# Two helices against a PAP2 family protein

A single tryptophan stands out at this site, with an arginine and a histidine close by. It offers a broad aromatic surface, while its neighbors call for polar or charged partners. The target is a PAP2 family protein from Alcanivoracaceae, and the binder is a 69-residue minibinder built from two helices.

Target sequence: MLIQAGDFISSNARYVAHAHAAAHKDIDGTLQLILANHAGRWTKAWLKDEVQRGRPDGTDQRSFPSGHTMKASVPAWYVTERYGWREGWPYHVGAAVAGAARVEQKRHYAEDVIGTHLLAWGVTRLVTGRDGAPPPVGVTVERGVRLHFFGAF

Starting binder: QEEEEEEERRRRRIRMINRIFVITLHDLFPPIKKFIDHGGHDHHDAAEDIFADIFELIILIILYIIVTQ

In silico complex, binder last:
Amino acid sequence: MLIQAGDFISSNARYVAHAHAAAHKDIDGTLQLILANHAGRWTKAWLKDEVQRGRPDGTDQRSFPSGHTMKASVPAWYVTERYGWREGWPYHVGAAVAGAARVEQKRHYAEDVIGTHLLAWGVTRLVTGRDGAPPPVGVTVERGVRLHFFGAF
Amino acid sequence: QEEEEEEERRRRRIRMINRIFVITLHDLFPPIKKFIDHGGHDHHDAAEDIFADIFELIILIILYIIVTQ
């Protein structure tokens, strides 16, 4: 039941977060959530290729970061950063369940899961603005990913 | 002055919608290629990424319509 719950959460947390943003009628927040999910996917893919950590089950070298954890953690940090901890904490419980399921399956070490959750926080903060301000980092696609700053200066 | 600020917010949203739409289209290609190359056999993660990207494209179209009305 843990494994099925973890898989369900990893697959669906983003859609629950979209419904959450829709309930706030938050157009800018919805755009930030879309961007956060892409940034998480890019970061996960890049680090899996660079770190090449062997999984506990011995199947490959793609243990860090945990993709299932990232899928759940980005929505959790988005809701927390955009709408506060009181609305966001259930998403963090969901991310913990998703990560625990992957450790139980021997697909990831516990430190992979914890590290991924922290990584998702850093990624999400880069693209999420508070109080209607534009995000601190914009992403432009030209021969890959480019970063530049938008700031209230 | 309120009309100018609202118009600028509207233009900013349109620019952001357009940029994210392009990003999402670009990100749709790798999982489709994986799905095709492996015959759809062993790629639940690719299918999930494709579905999410299509979902996001639909949201972006809806938001574009809302913002431009």

The tryptophan is the target's W42, and its neighbors are the target's R41 and H38. Further along lie a greasy stretch (I27, L31, I34, L35) and a more polar end (S11, R14, Y15, H18, K71). In the starting design, helix 1 covers W42 and L31, while helix 2 reaches from K71 and Y15 down to I27.

Structures and outcomes here are all computed; no experiment stands behind them. Each variant is compared with the running best. If it is predicted to be stronger, all its mutations are carried forward; otherwise all are dropped.

## Around W42 and R41

The binder's D27 hydrogen-bonds to the target's H38 and W42 and forms a salt bridge with R41. T24 hydrogen-bonds to H38, I17 packs on L31, and D49 pairs with R41. Answer with up, down, or flat: how does the I17V+T24G+D27S+D49N variant affect predicted binding?

Down, by a large margin. The binder can't be placed with confidence, so its new contacts can't be read. Removing two acids near R41 probably costs charge pairing, but the four mutations can't be separated.

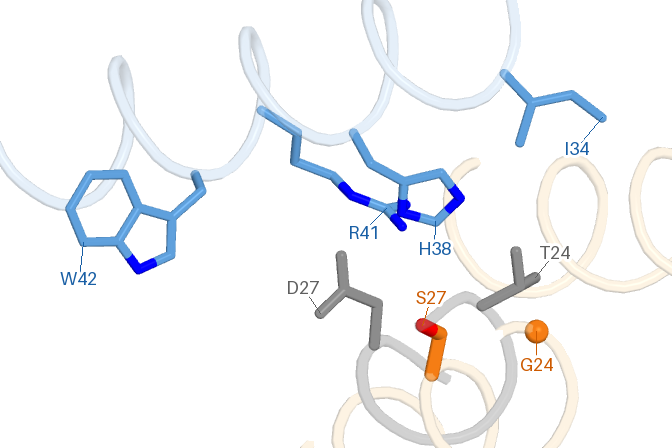
Close-up of D27S and T24G, with the old side chains in gray, the new ones in orange and the target's I34, H38, R41 and W42 in blue. In every panel, a dashed line is a polar contact in that particular model; the text goes by what most predictions agree on, which may be fewer bonds.

R13 pairs with the target's D28 and packs on I27, and I17 sits on L31. On helix 2, F55 covers Y15 and H18, while E56 packs on I34 and hydrogen-bonds to H38. Is the R13I+I17L+F55A+E56V variant predicted to be a stronger or weaker binder than the running best?

Much weaker. I13 keeps only I27, although the binder's R12 picks up the salt bridge with D28. L17 still covers L31, and V56 still covers I34 but loses the bond to H38. A55 hardly meets Y15, and V67 lets go of I27. Alanine is probably too small to replace phenylalanine's packing, though its share of the drop is unknown.

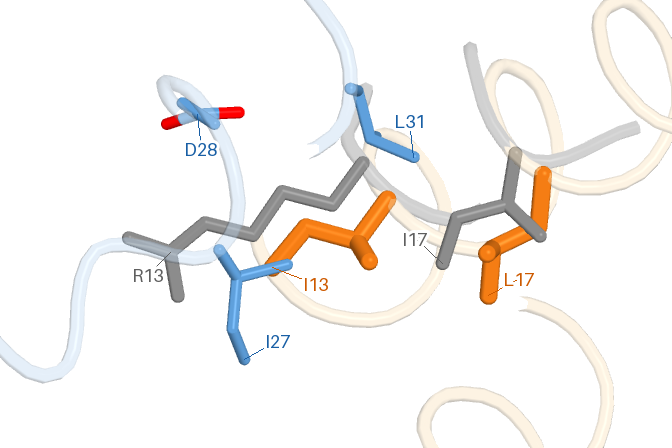
Close-up of R13I and I17L, with the target's I27, D28 and L31.

D27 again faces H38, W42 and R41, and D53 on helix 2 forms its own salt bridge with R41. Which direction does predicted binding move with D27N+D53F?

Nowhere; it stays flat. N27 keeps a hydrogen bond to H38 and its packing on H38 and W42, but the charge pairing with R41 is gone. F53 now packs on H38 and R41. Asparagine is close to aspartate in size and still polar, which may be why the swap is tolerated here.

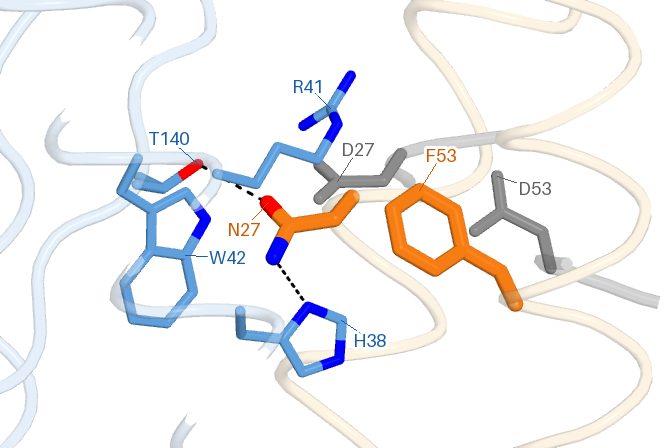
Close-up of D27N and D53F, with the target's H38, R41, W42 and T140.

This time D27 changes along with three helix 2 residues: A52, which packs on R14; F55, on Y15 and H18; and L63, on I27, T30 and L31. Briefly: D27Q+A52V+F55M+L63V and predicted binding?

Impairs it, severely. Q27 bonds to H38 and R41 but no longer touches W42, and the binder's I23 leaves W42 too. V52 holds R14, M55 keeps only Y15, V63 has little hold on its old partners, and D49 loses its salt bridge with R41. Glutamine is longer than aspartate, so it may fit less well beside W42, but the blame is shared.

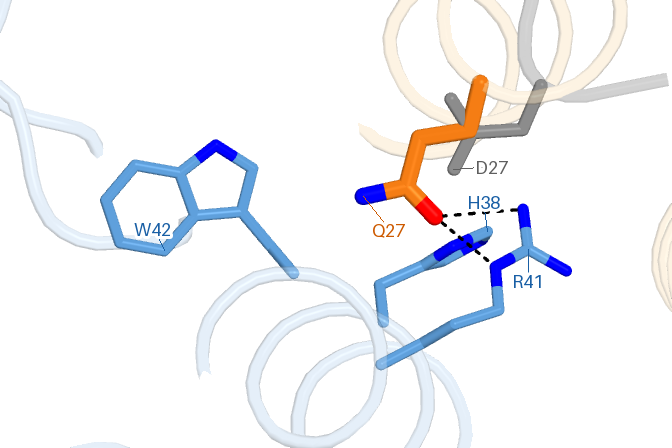
Close-up of D27Q, with the target's H38, R41 and W42.

## The turn and the middle of the helices

K34 lies near the end of helix 1 and H41 at the start of helix 2. Neither has a steady contact with the target. Answer with up, down, or flat: how does the K34R+H41E variant affect predicted binding?

Up, plainly, and both mutations join the running best. Neither new side chain gains a steady contact. Elsewhere, D27 trades its salt bridge with R41 for a hydrogen bond from its backbone, and E56 now packs on H38. These small shifts don't explain the gain.

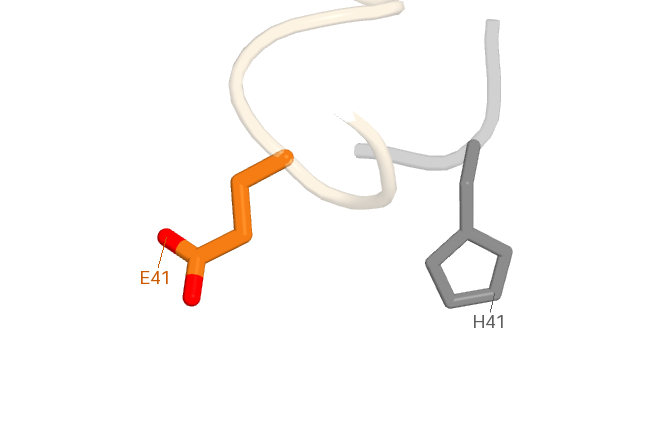
Close-up of H41E, with the old binder laid onto the new pose; no target residue is close enough to be drawn.

D27's side chain still bonds to H38 and W42, and F55 still covers Y15 and H18. Is the D27L+F55A variant predicted to be a stronger or weaker binder than the running best?

Weaker. L27 keeps its packing on H38 and the backbone bond to R41, but loses W42. I23 leaves both H38 and W42, and A55 scarcely reaches Y15. E56 swaps its bond to H38 for bonds to H18 and N37, and I20 gains L35. Leucine's side chain can't hydrogen-bond, a likely part of the loss, though F55A may contribute as well.

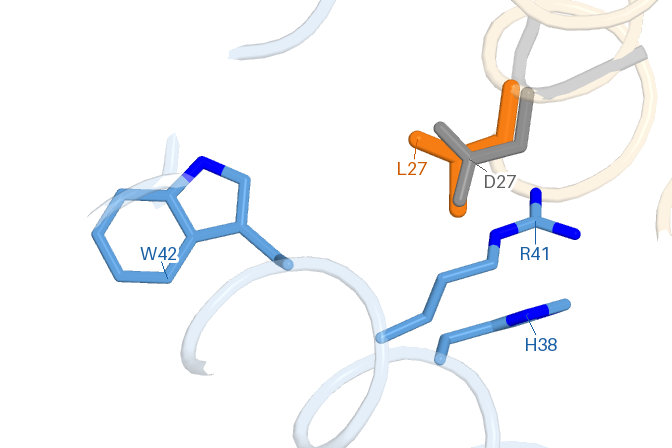
Close-up of D27L, with the target's H38, R41 and W42.

F55 and L63 carry packing on helix 2, the first on Y15 and H18, the second on I27, T30 and L31. V22 on helix 1 has no steady target contact. Which direction does predicted binding move with V22L+F55N+L63V?

Nowhere; it is about level. N55 keeps Y15, adding a hydrogen bond, but gives up H18. V63 only grazes its three old partners, L22 touches nothing steadily, and E56 gains a salt bridge with R14. The new polar contacts may offset the thinner packing.

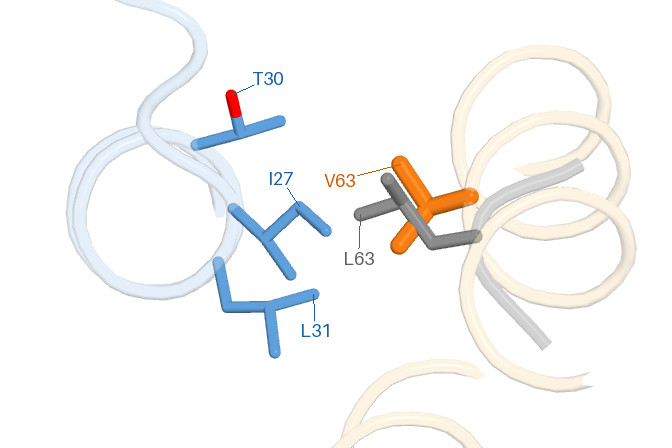
Close-up of L63V, with the target's I27, T30 and L31.

## Helix 1 over L31 and H38

R13 packs on I27 and pairs with D28, I20 packs on L31 and I34, and T24 bonds to and packs on H38. T68, near the end of helix 2, has no steady contact. Briefly: R13Q+I20L+T24V+T68S and predicted binding?

Improves it, plainly, and all four mutations are carried forward. Q13 hydrogen-bonds to D28, L20 adds L35 to its partners, and V24 keeps its packing on H38 without the hydrogen bond. S68 stays out of contact. D49 gains a salt bridge with R14, while I23 and E56 stop packing on H38. The added greasy contact at L35 may help, but no single mutation can be credited.

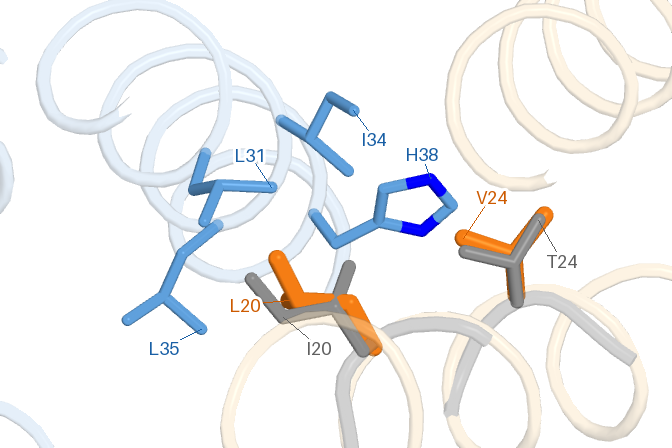
Close-up of I20L and T24V, with the target's L31, I34, L35 and H38.

E48 bonds to and packs on S11 and forms a salt bridge with K71. R9 only brushes D28, and I66 only brushes I27. Answer with up, down, or flat: how does the R9A+E48M+I66V variant affect predicted binding?

Flat. M48 still packs on S11, but without a charge it can't pair with K71. A9 and V66 lose their faint contacts. E56 gains hydrogen bonds to H18 and N37, which may make up the difference.

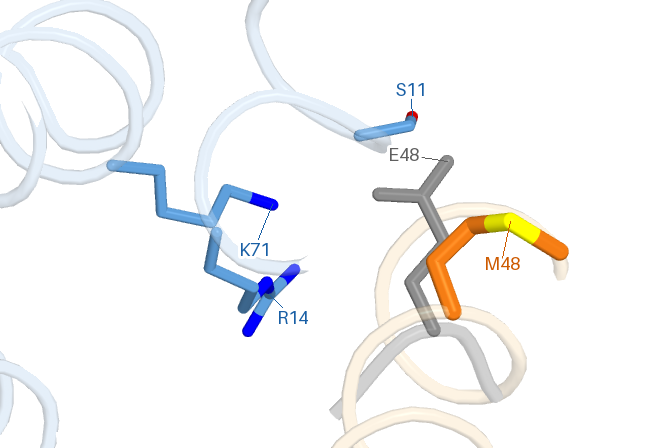
Close-up of E48M, with the target's S11, R14 and K71.

M16 packs on L31, V22 has no steady contact, and D27 holds H38 and W42 with its side chain and R41 with its backbone. Is the M16I+V22M+D27H variant predicted to be a stronger or weaker binder than the running best?

Weaker, even though contacts are added. I16 reaches F153 as well as L31, and M22 touches nothing steadily. H27 bonds to H38 and R41 and packs on both and on W42, but its bond to W42 is gone, and I23 leaves W42. E56 gains H18 and N37. Histidine is bulkier than aspartate and may strain the fit, though the other two mutations can't be ruled out.

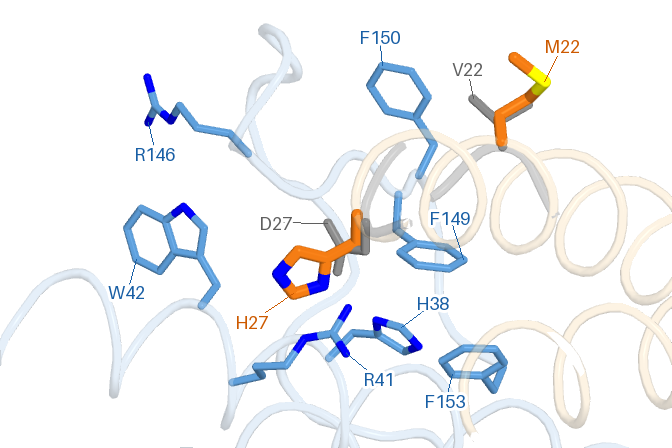
Close-up of D27H and V22M, with the target's H38, R41, W42, R146, F149, F150 and F153.

## Helix 2's greasy face and helix 1's outer face

L60 packs on I34, and L63 on I27 and T30. Which direction does predicted binding move with L60I+L63R?

Downward. I60 keeps I34, while R63 keeps I27 but loses T30. A charged side chain is probably a poor match for this greasy stretch, which makes L63R the likelier culprit, though not a proven one.

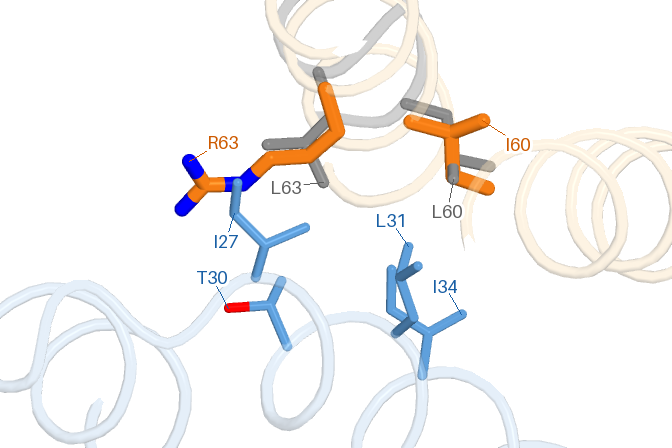
Close-up of L63R and L60I, with the target's I27, T30, L31 and I34.

R15 and R19 on helix 1 have no steady target contact. Briefly: R15E+R19F and predicted binding?

No real effect. E15 now packs on V141, and F19 on V139, V141 and V145. Phenylalanine suits a cluster of valines, yet the extra contact brings no predicted gain, and the contacts don't show why.

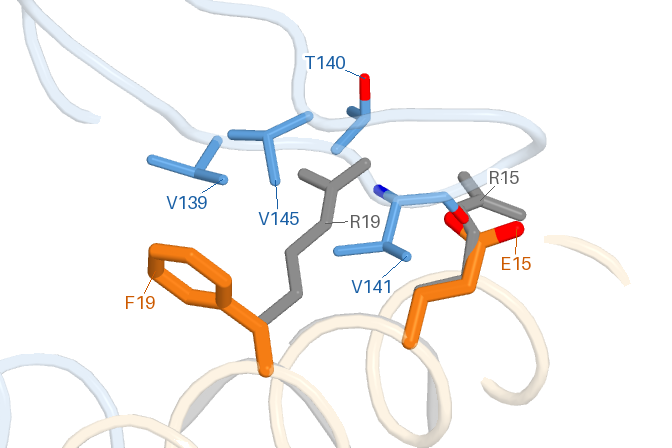
Close-up of R19F and R15E, with the target's V139, T140, V141 and V145.

F21 and V22 are neighbors on helix 1, both without steady target contact. Answer with up, down, or flat: how does the F21A+V22K variant affect predicted binding?

Flat. Neither new residue meets the target steadily. I23 regains H38, while D49 loses its salt bridge with R14. With no direct contact at stake, a small effect is unsurprising.

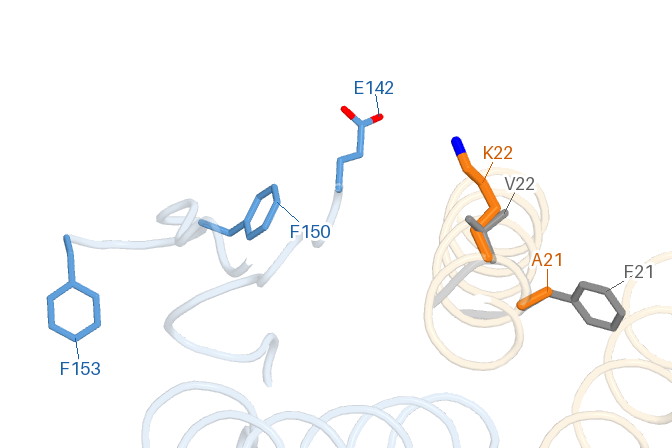
Close-up of V22K and F21A, with the target's E142, F150 and F153.

## The S11 and K71 end, and the V141 flank

D42 has no steady contact, F51 only skims Y15, and V67 packs on I27 near the end of helix 2. Is the D42E+F51R+V67T variant predicted to be a stronger or weaker binder than the running best?

Stronger, plainly, and all three mutations are carried forward. E42 still touches nothing steadily, R51 still only skims Y15, and T67 loosens its hold on I27. The one new contact is a hydrogen bond from the binder's D45 to the target's H68. It may help, but the contacts explain little of this gain.

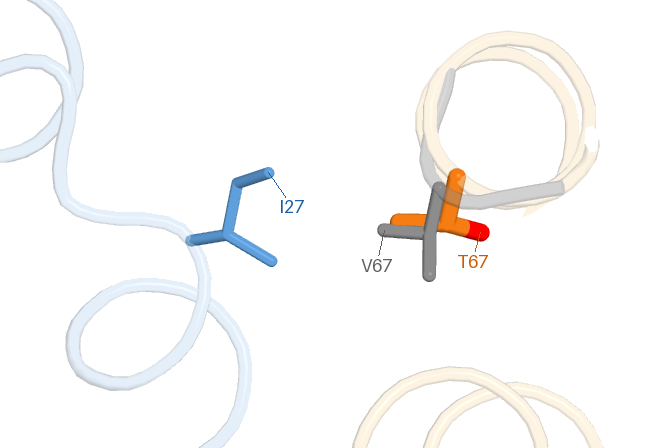
Close-up of V67T, with the target's I27.

E48 again bonds to S11 and pairs with K71, and R9 again brushes D28. Which direction does predicted binding move with R9M+E48L?

Nowhere; it holds level. L48 has only faint contact with S11 and R14, and M9 has none that lasts. R51 gains a hydrogen bond to Y15. Uncharged leucine can't pair with K71, so that salt bridge doesn't seem decisive here.

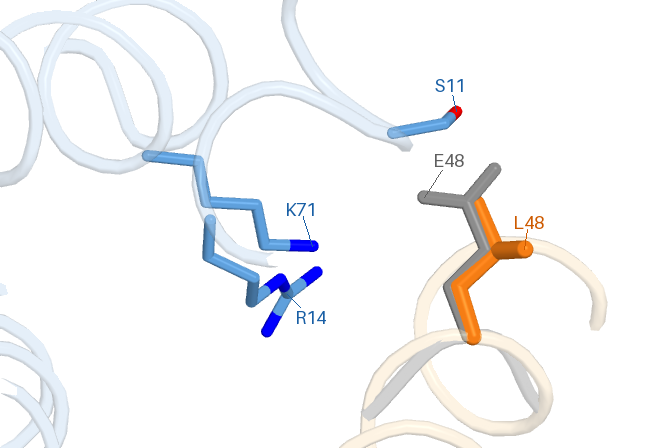
Close-up of E48L, with the target's S11, R14 and K71.

R15 and R19 on helix 1 and I62 on helix 2 all lack steady target contacts. Briefly: R15E+R19F+I62T and predicted binding?

No clear effect. None of the three new side chains touches the target steadily, not even F19, so a level result fits.

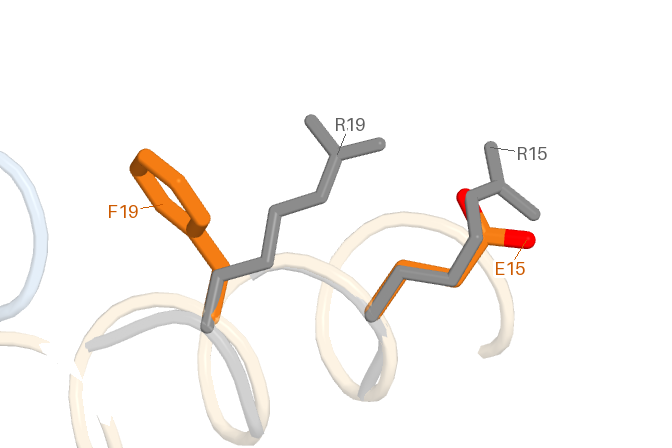
Close-up of R19F and R15E; no target residue is close enough to be drawn.

R19 still has no steady contact, nor does H43 near the start of helix 2. Answer with up, down, or flat: how does the R19F+H43R variant affect predicted binding?

Flat. F19 packs on V139, V141 and V145, and R15 joins it on V141, while R43 stays clear of the target. Once more, greasy contact on this flank earns no predicted gain.

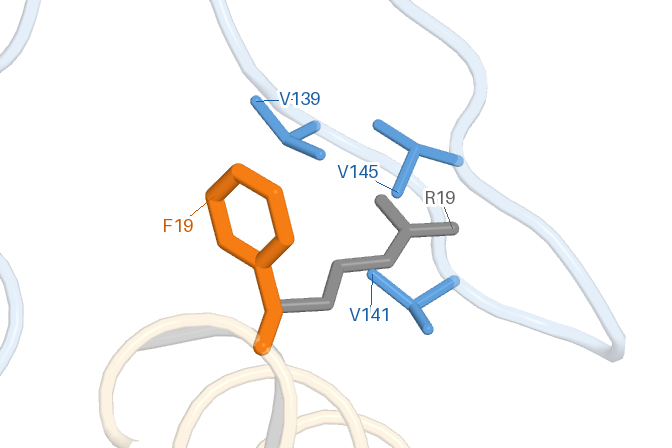
Close-up of R19F, with the target's V139, V141 and V145.

I36, near the end of helix 1, has no steady target contact, and neither do R15 and R19. Is the R15E+R19F+I36R variant predicted to be a stronger or weaker binder than the running best?

Weaker. F19 packs on V139, E15 has only faint contacts, and R36 has none. I23 regains H38, D27 returns to a salt bridge with R41 in place of its backbone bond, and the binder's H38 packs on the target's R62. D45 loses H68. Since R15E+R19F is level in other variants, suspicion falls on I36R, but the contacts don't show how it would do harm.

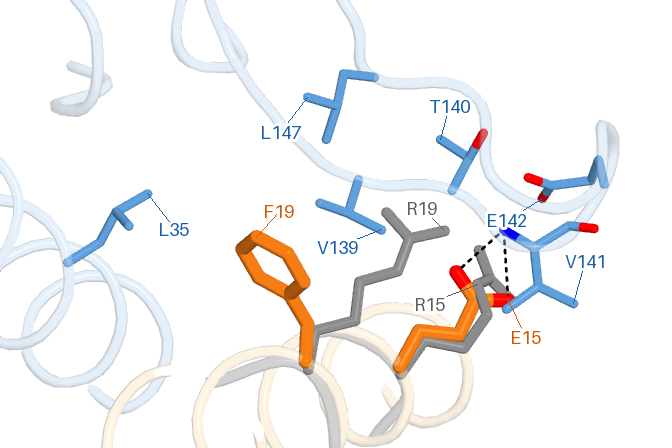
Close-up of R19F and R15E, with the target's L35, V139, T140, V141, E142 and L147.

I17 packs on L31, D53 pairs with R41, and L60 packs on I34. Which direction does predicted binding move with I17V+D53A+L60R?

Downward, by a large margin. V17 keeps L31, but A53 and R60 have no steady contact. Q13 packs on D28, D27 forms a salt bridge with R41 in place of its backbone bond, and D45 swaps H68 for a salt bridge with K71. Losing a greasy side chain over I34 likely hurts, though D53A may share the blame.

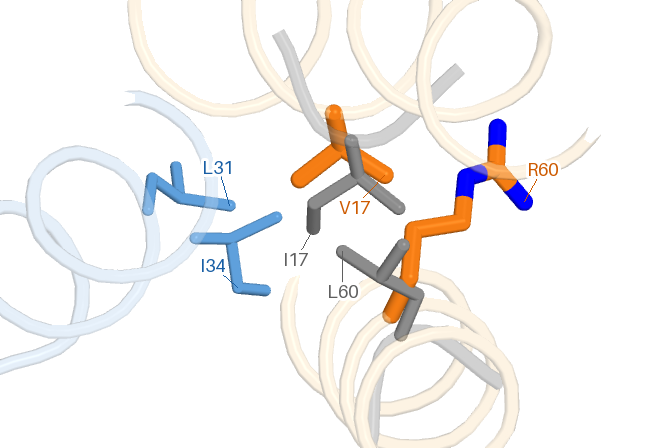
Close-up of I17V and L60R, with the target's L31 and I34.

## The whole interface

The overall best is the D42E+F51R+V67T variant, which also carries K34R, H41E, R13Q, I20L, T24V and T68S. It is predicted to be far stronger than the starting design.

Final binder: QEEEEEEERRRRQIRMINRLFVIVLHDLFPPIKRFIDHGGEEHHDAAEDIRADIFELIILIILYIITSQ

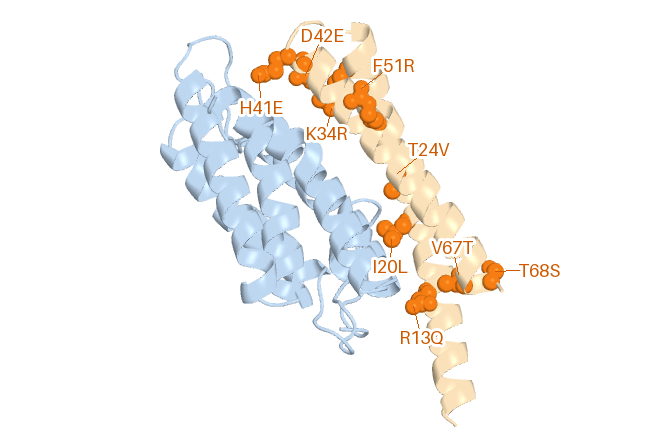
The whole final complex, with the target in pale blue, the binder in pale orange and the side chains that differ from the start as orange spheres.

## What this target wants from a binder

Beside W42, H38 and R41, the predictions favor a compact polar residue at position 27. Aspartate serves best, and asparagine holds level alongside D53F. Serine, glutamine, leucine and histidine all appear in weaker variants, though never alone.

Over L31, I34 and L35, they favor greasy side chains at 16, 17, 20, 60 and 63. Arginine at 60 or 63 is best avoided, since both variants carrying it fall. L63V is less clear: level in one variant, far weaker in another. At 13, a polar partner for D28 looks useful, and either arginine or glutamine can fill that role.

Facing Y15 and H18, phenylalanine at 55 is the safe choice. Asparagine holds level in one variant, while alanine and methionine appear only in weaker ones. Acids at 49 and 53 suit R14 and R41, although D53F is tolerated alongside D27N. In the final complex E41 also forms salt bridges with R102 and R107, a reasonable match of charges. E48 pairs with K71, yet its uncharged replacements hold level, so that contact seems optional.

Finally, more contact isn't always better. Phenylalanine at 19 often covers the valines near V141 without any predicted gain, and the histidine variant at 27 adds contacts yet falls. The predictions favor keeping the polar grip beside W42 and the greasy face over L31 and I34 before adding surface elsewhere.